Ranking minibinder mutants against an IS200-like transposase domain

The target is a bacterial Transposase IS200-like domain-containing protein.

Target sequence: MTLKAFSPIPSWLPPFSTVPRGQLITLYACSGKAPFGTVATDEDQLVWQPSPSGKAVTKALDLMKEYNKIAVVEGFRIMPDRIQIFIRYRKYHKRLPEWFIRRLKNFLAGYITGGKLPSSPIWKKGAHTQLVYGDMARQAVVESLHDELHHWKYKGGP

Starting binder sequence: GLTLTDAILIAKFMADQYAFEEAEKDGEEVFLQEMEVFDKEDYFEVKLVLQNDSGKEFKYQFNLPK

All structures and binding effects here are computed rather than measured, and would need experiments to confirm them.

1. The starting binder is the first working design. In its first helix, L9 rests on target G110 and Y111, and I10 on target L63, Y67 and F107. Does the L9W, I10P mutant still hold onto the target as well as before? Prediction: Yes, about as well. W9 additionally reaches target F107 and G115, while P10 keeps only Y67. The larger ring may offset the cost of proline in a helix, but the two effects cannot be separated. Neither replacement is kept.

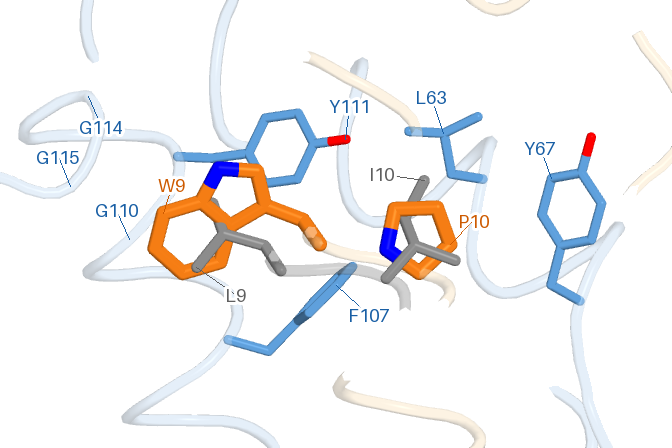
L9W and I10P near target L63, Y67, F107 and Y111, with old side chains gray, new ones orange and target residues blue. In every panel, a dashed line is a polar contact in that particular model; the text counts only contacts that most of the models share.

2. Binder F20, farther along that helix, lies against target I70, H93, L96 and W99. Does the F20T mutant lose affinity for the target? Prediction: Yes, modelled affinity is lost, and F20 stays. The mutant has no reliable placement on the target. Threonine is probably too small and polar to cover this largely hydrophobic patch.

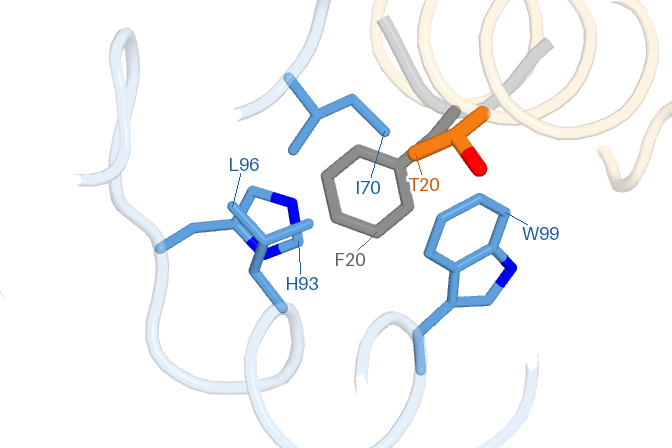
F20T beside target I70, H93, L96 and W99.

3. In the middle of the binder helix, F13 touches target M64, F100 and F107, while D16 lies against target W99 and R103 and forms a salt bridge with the arginine. Do F13A and D16I together make the association less stable? Prediction: Yes, it is expected to be far less stable, and the pair is dropped. No dependable bound arrangement emerges. Losing the ring, the charge pair or both could be responsible.

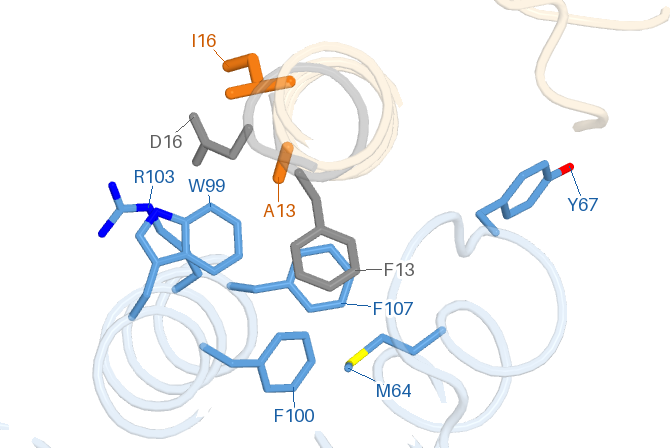
F13A and D16I laid onto the working design's pose, near target M64, W99, F100, R103 and F107.

4. Binder Q17 reaches from the helix to a target loop, touching K69 and I70 and hydrogen bonding to their backbone. Judge the Q17E mutant: does binding drop? Prediction: No, computed binding holds steady. E17 still bonds to that backbone and also meets target W99. Glutamate has nearly the shape of glutamine and can accept hydrogen bonds, which likely lets it substitute. The working design retains Q17.

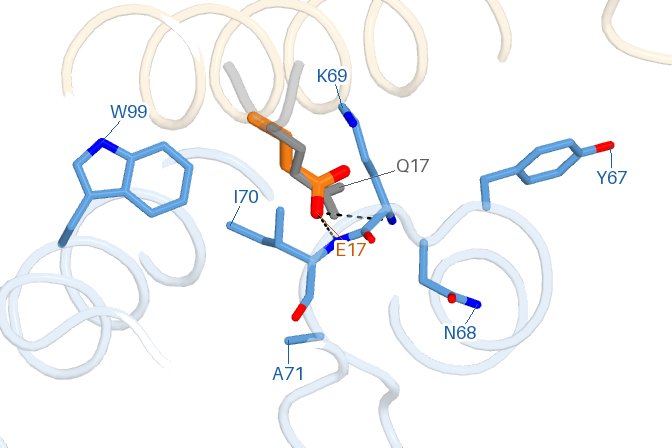
Q17E beside target N68, K69, I70 and W99.

5. F13A alone removes the binder ring that contacts target M64, F100 and F107. Is this mutant an improvement over the working design? Prediction: No, its modelled binding is on par, and it is not kept. A13 touches only target F107, so phenylalanine seems to add little here. The loss in mutant 3 therefore points to D16I, either by itself or in combination with F13A.

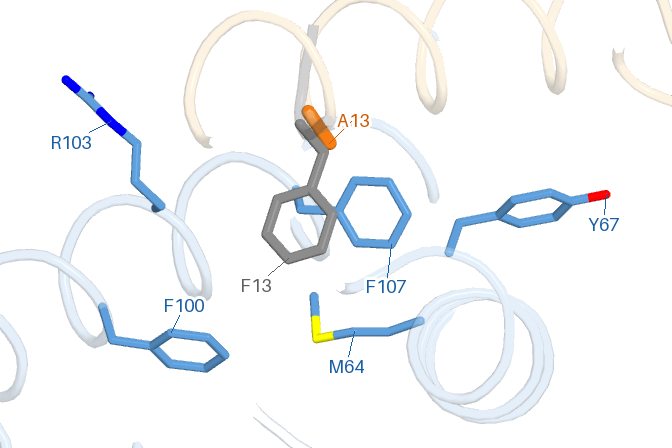
F13A among target M64, Y67, F100, R103 and F107.

6. Early in the binder helix, D6 forms a salt bridge with target K59, and meets target Y111 through packing and a backbone hydrogen bond. Binder Q17 bonds to the target loop at K69 and I70. Is the D6W, Q17M mutant worse at binding than the working design? Prediction: Yes, it is computed to be worse and is set aside. Its position on the target is uncertain. Both replacements trade polar groups for hydrophobic ones, so either could explain the loss.

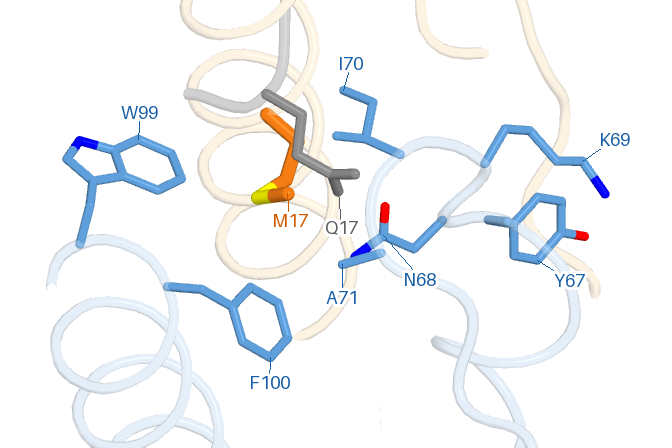
Q17M near target Y67, N68, K69, I70 and W99.

7. F13W puts a larger ring where binder F13 meets target M64, F100 and F107. Does this mutant still hold onto the target as well as before? Prediction: Yes, and it is expected to hold far better, so it becomes the working design. W13 keeps those partners, adds target W99 and R103, and hydrogen bonds to the backbone of target Y67. Tryptophan likely gains by spanning the site and offering a ring NH, which neither phenylalanine nor alanine can do.

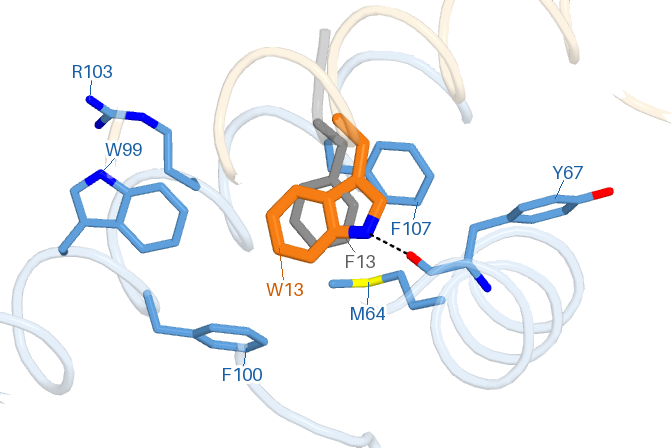
F13W among target M64, Y67, W99, F100, R103 and F107.

8. Binder F20 now contacts target I70, H93, R95, L96 and W99. Does the F20Y mutant lose affinity? Prediction: No, modelled affinity is preserved. Y20 gives up target H93 and R95 but still covers I70, L96 and W99. Compared with threonine, this suggests that an aromatic ring over the hydrophobic residues is what counts. The hydroxyl brings no evident benefit, and F20 remains.

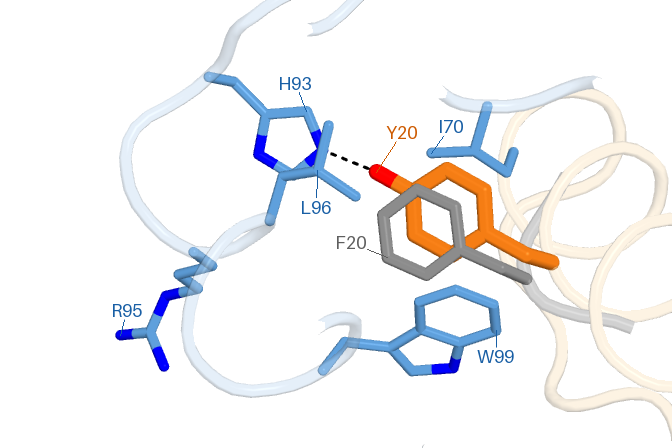
F20Y beside target I70, H93, R95, L96 and W99.

9. F38, in the binder's first strand, has no lasting contact with the target. Does F38Y make the association less stable? Prediction: No, computed stability is about the same. Y38 also stays clear of the target, so its hydroxyl presumably has nothing there to engage. The replacement is not adopted.

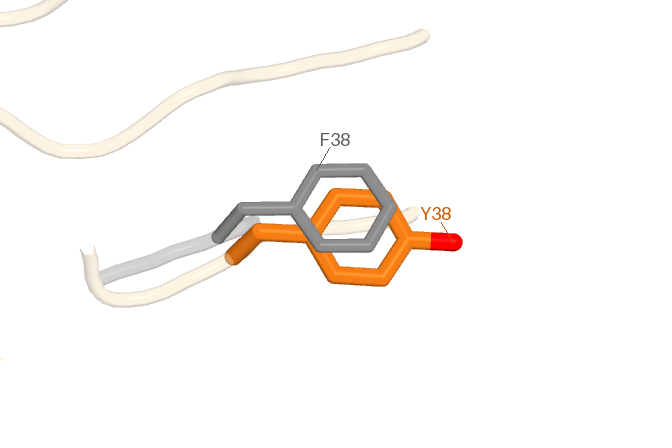
F38Y, with no target residue close enough to be drawn.

10. Binder Q17 now hydrogen bonds to the backbone of target Y67 and K69 and fits against N68, K69 and I70. Judge the Q17Y mutant: does binding drop? Prediction: Yes, predicted binding drops sharply, so Q17 stays. Y17 touches only target W99, and binder W13 loses its own bond to target Y67. The bulky ring probably cannot fit against the loop as glutamine and glutamate do, and appears to disturb its neighbor too.

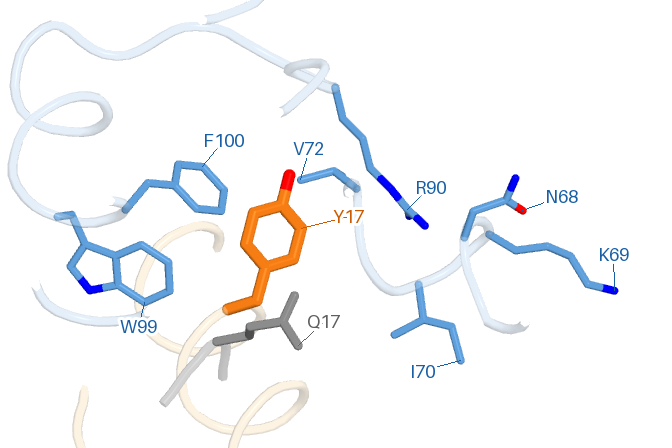
Q17Y near target N68, K69, I70, W99 and F100.

11. L64, in the binder's third strand, leans on target Y67. Is the L64K mutant an improvement over the working design? Prediction: No, it is a step backward in modelled binding and is discarded. K64 leaves target Y67 for a salt bridge with target E66. A charge pair that must compete with water may be worth less than hydrophobic cover for the tyrosine ring.

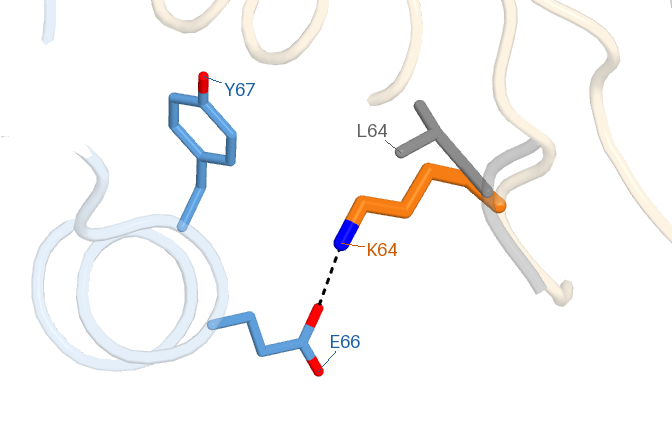
L64K beside target E66 and Y67.

12. Binder D6 pairs with target K59 and hydrogen bonds to Y111, while binder Q17 bonds to the target loop backbone. Is the D6M, Q17R mutant worse at binding than the working design? Prediction: Yes, it is expected to be far worse, and neither replacement is kept. No trustworthy bound structure results. Methionine cannot form the salt bridge, and arginine brings length and positive charge near target K69, but the share of each is unknown.

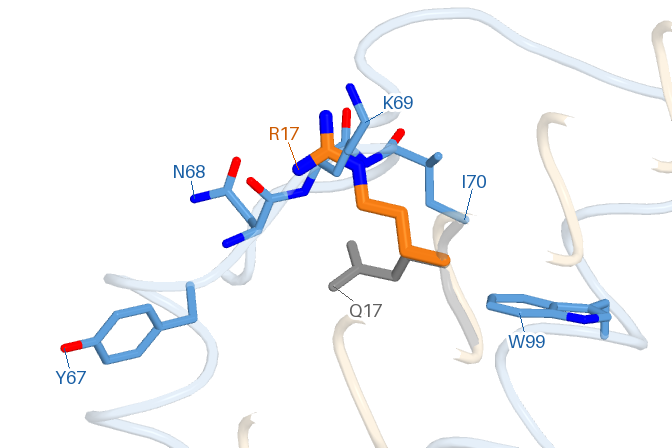
Q17R laid onto the working design's pose, near target Y67, N68, K69, I70 and W99.

13. Late in the binder helix, E21 touches target K69 and I70 and forms a salt bridge with the lysine. Does the E21R mutant still hold onto the target as well as before? Prediction: Yes, it is modelled to hold about as well. R21 loses the bridge and only grazes target I70, which suggests that this charge pair contributes little. The working design is unchanged.

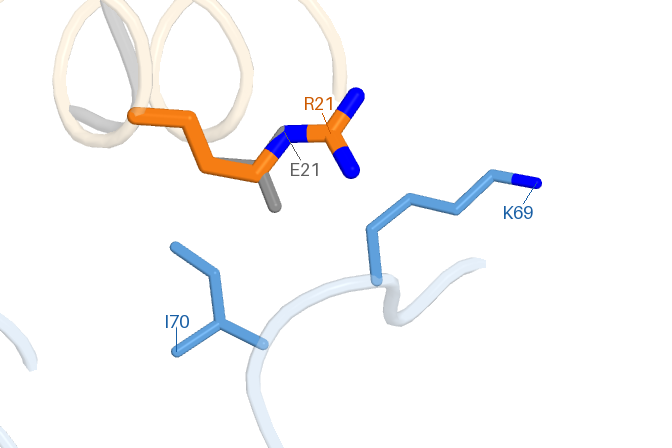
E21R beside target K69 and I70.

14. Binder L9 sits on target G110 and Y111, and binder F20 covers the target patch around I70, L96 and W99. Does the L9Y, F20N mutant lose affinity? Prediction: Yes, much of the computed affinity is lost, and the pair is dropped. Y9 keeps its packing and adds hydrogen bonds to the backbone of target G110 and G115, whereas N20 reaches only target W99. Given F20T, the missing ring at position 20 is the likelier cause, although L9Y is not tested alone.

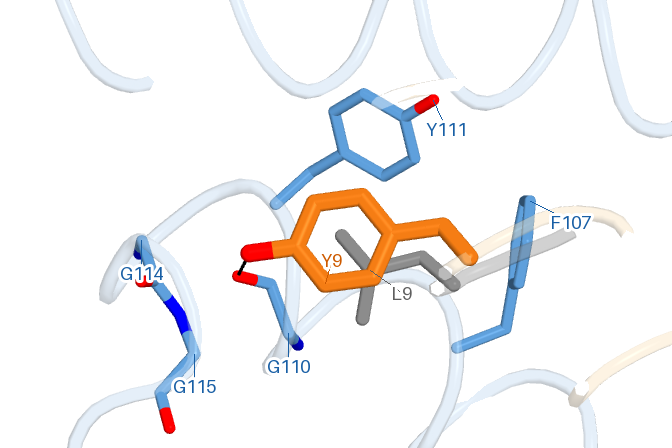
L9Y near target F107, G110, Y111, G114 and G115.

15. E29, in a binder loop, forms a salt bridge with target R95. Does E29R make the association less stable? Prediction: No, expected stability is about the same. R29 makes no persistent target contact. The loop may let arginine turn away from the like charge, and the original bridge seems dispensable. E29R is not carried forward.

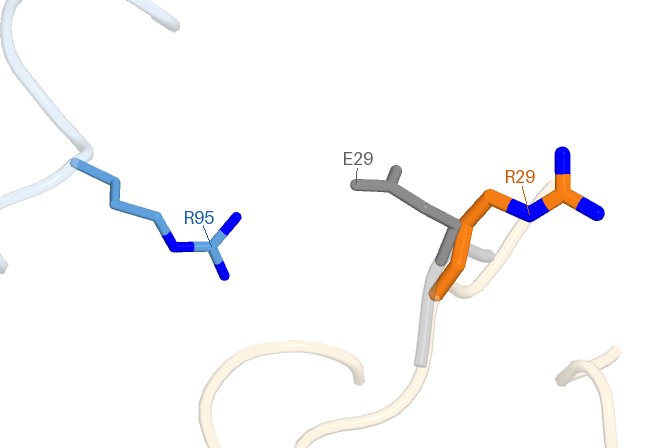
E29R near target R95.

16. T5, near the start of the binder helix, only brushes target G114. Judge the T5L mutant: does binding drop? Prediction: No, modelled binding climbs, and T5L joins F13W in the working design. L5 settles against target G114. Glycine leaves its backbone accessible, and the longer, nonpolar leucine probably covers it better. Leucine also favors a helix more than threonine does, which may help.

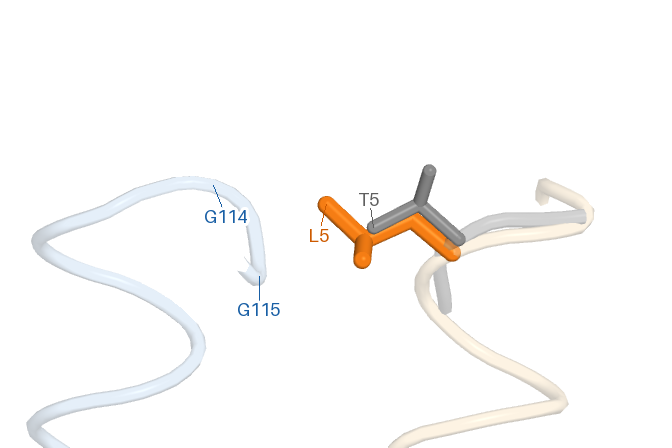
T5L beside target G114 and G115.

17. D6L removes the binder carboxylate that pairs with target K59 and hydrogen bonds to target Y111. Is this mutant an improvement over the working design? Prediction: No, it is a large step backward in computed binding, and D6 stays. L6 lies against target L63 and Y111, but that packing apparently cannot replace the polar bonds. Losing D6 may thus have contributed to the results for mutants 6 and 12.

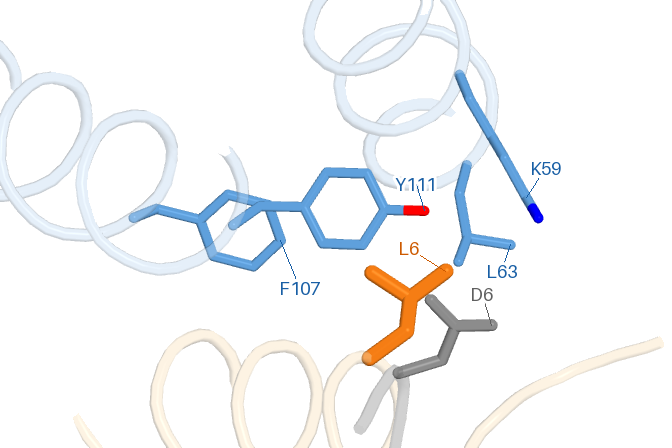
D6L among target K59, L63, F107 and Y111.

18. Neither A11 in the binder helix nor F31 in its first strand keeps contact with the target. Is the A11G, F31K mutant worse at binding than the working design? Prediction: No, it is predicted to be better, and both replacements are kept. G11 and K31 make no lasting target contact either, so the contacts do not explain the gain, and neither can be credited alone.

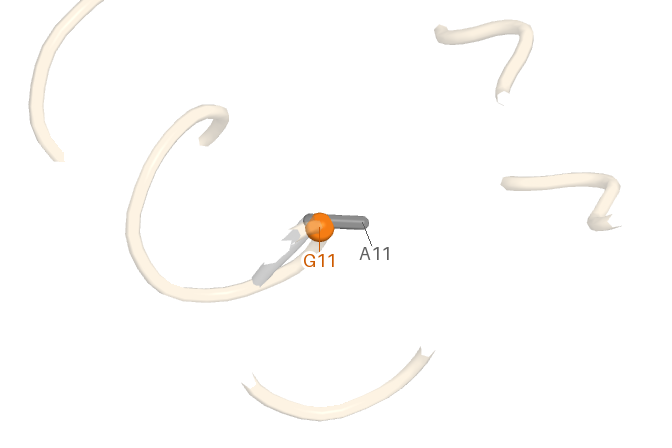
A11G, with no target residue close enough to be drawn.

The best design overall carries T5L, A11G, F13W and F31K. It is predicted to bind far better than the starting binder, and its interface is modelled with confidence.

Final binder sequence: GLTLLDAILIGKWMADQYAFEEAEKDGEEVKLQEMEVFDKEDYFEVKLVLQNDSGKEFKYQFNLPK

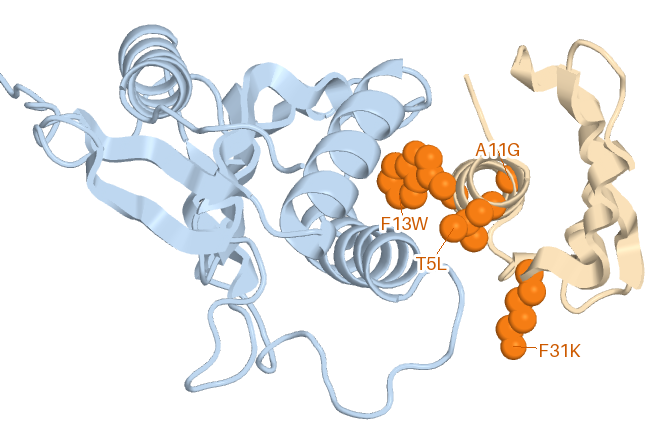
The whole final complex, with the target pale blue, the binder pale orange and the side chains that differ from the start as orange spheres.

Against this target, the predictions favor a binder helix that combines aromatic packing with well-placed polar groups. The clearest gain comes from tryptophan at binder position 13, packed among target M64, F100, R103 and F107 and bonded to the Y67 backbone. Position 20 favors phenylalanine or tyrosine over target L96 and W99. Position 6 favors aspartate facing target K59 and Y111, and position 17 favors glutamine or glutamate against the target loop backbone. Aspartate at 16, facing target R103, looks worth keeping on less direct evidence. Leucine suits position 5 against target G114 and position 64 against target Y67, while binder G11 and K31 are favored as a pair for reasons that remain unclear.

The predictions argue against small polar residues at binder position 20, a bulky ring at 17, hydrophobic replacements at 6 and lysine at 64. They also treat salt bridges unequally: those made by binder E21 and E29 can each be given up with little change in predicted binding, whereas the polar contacts of D6 are best preserved.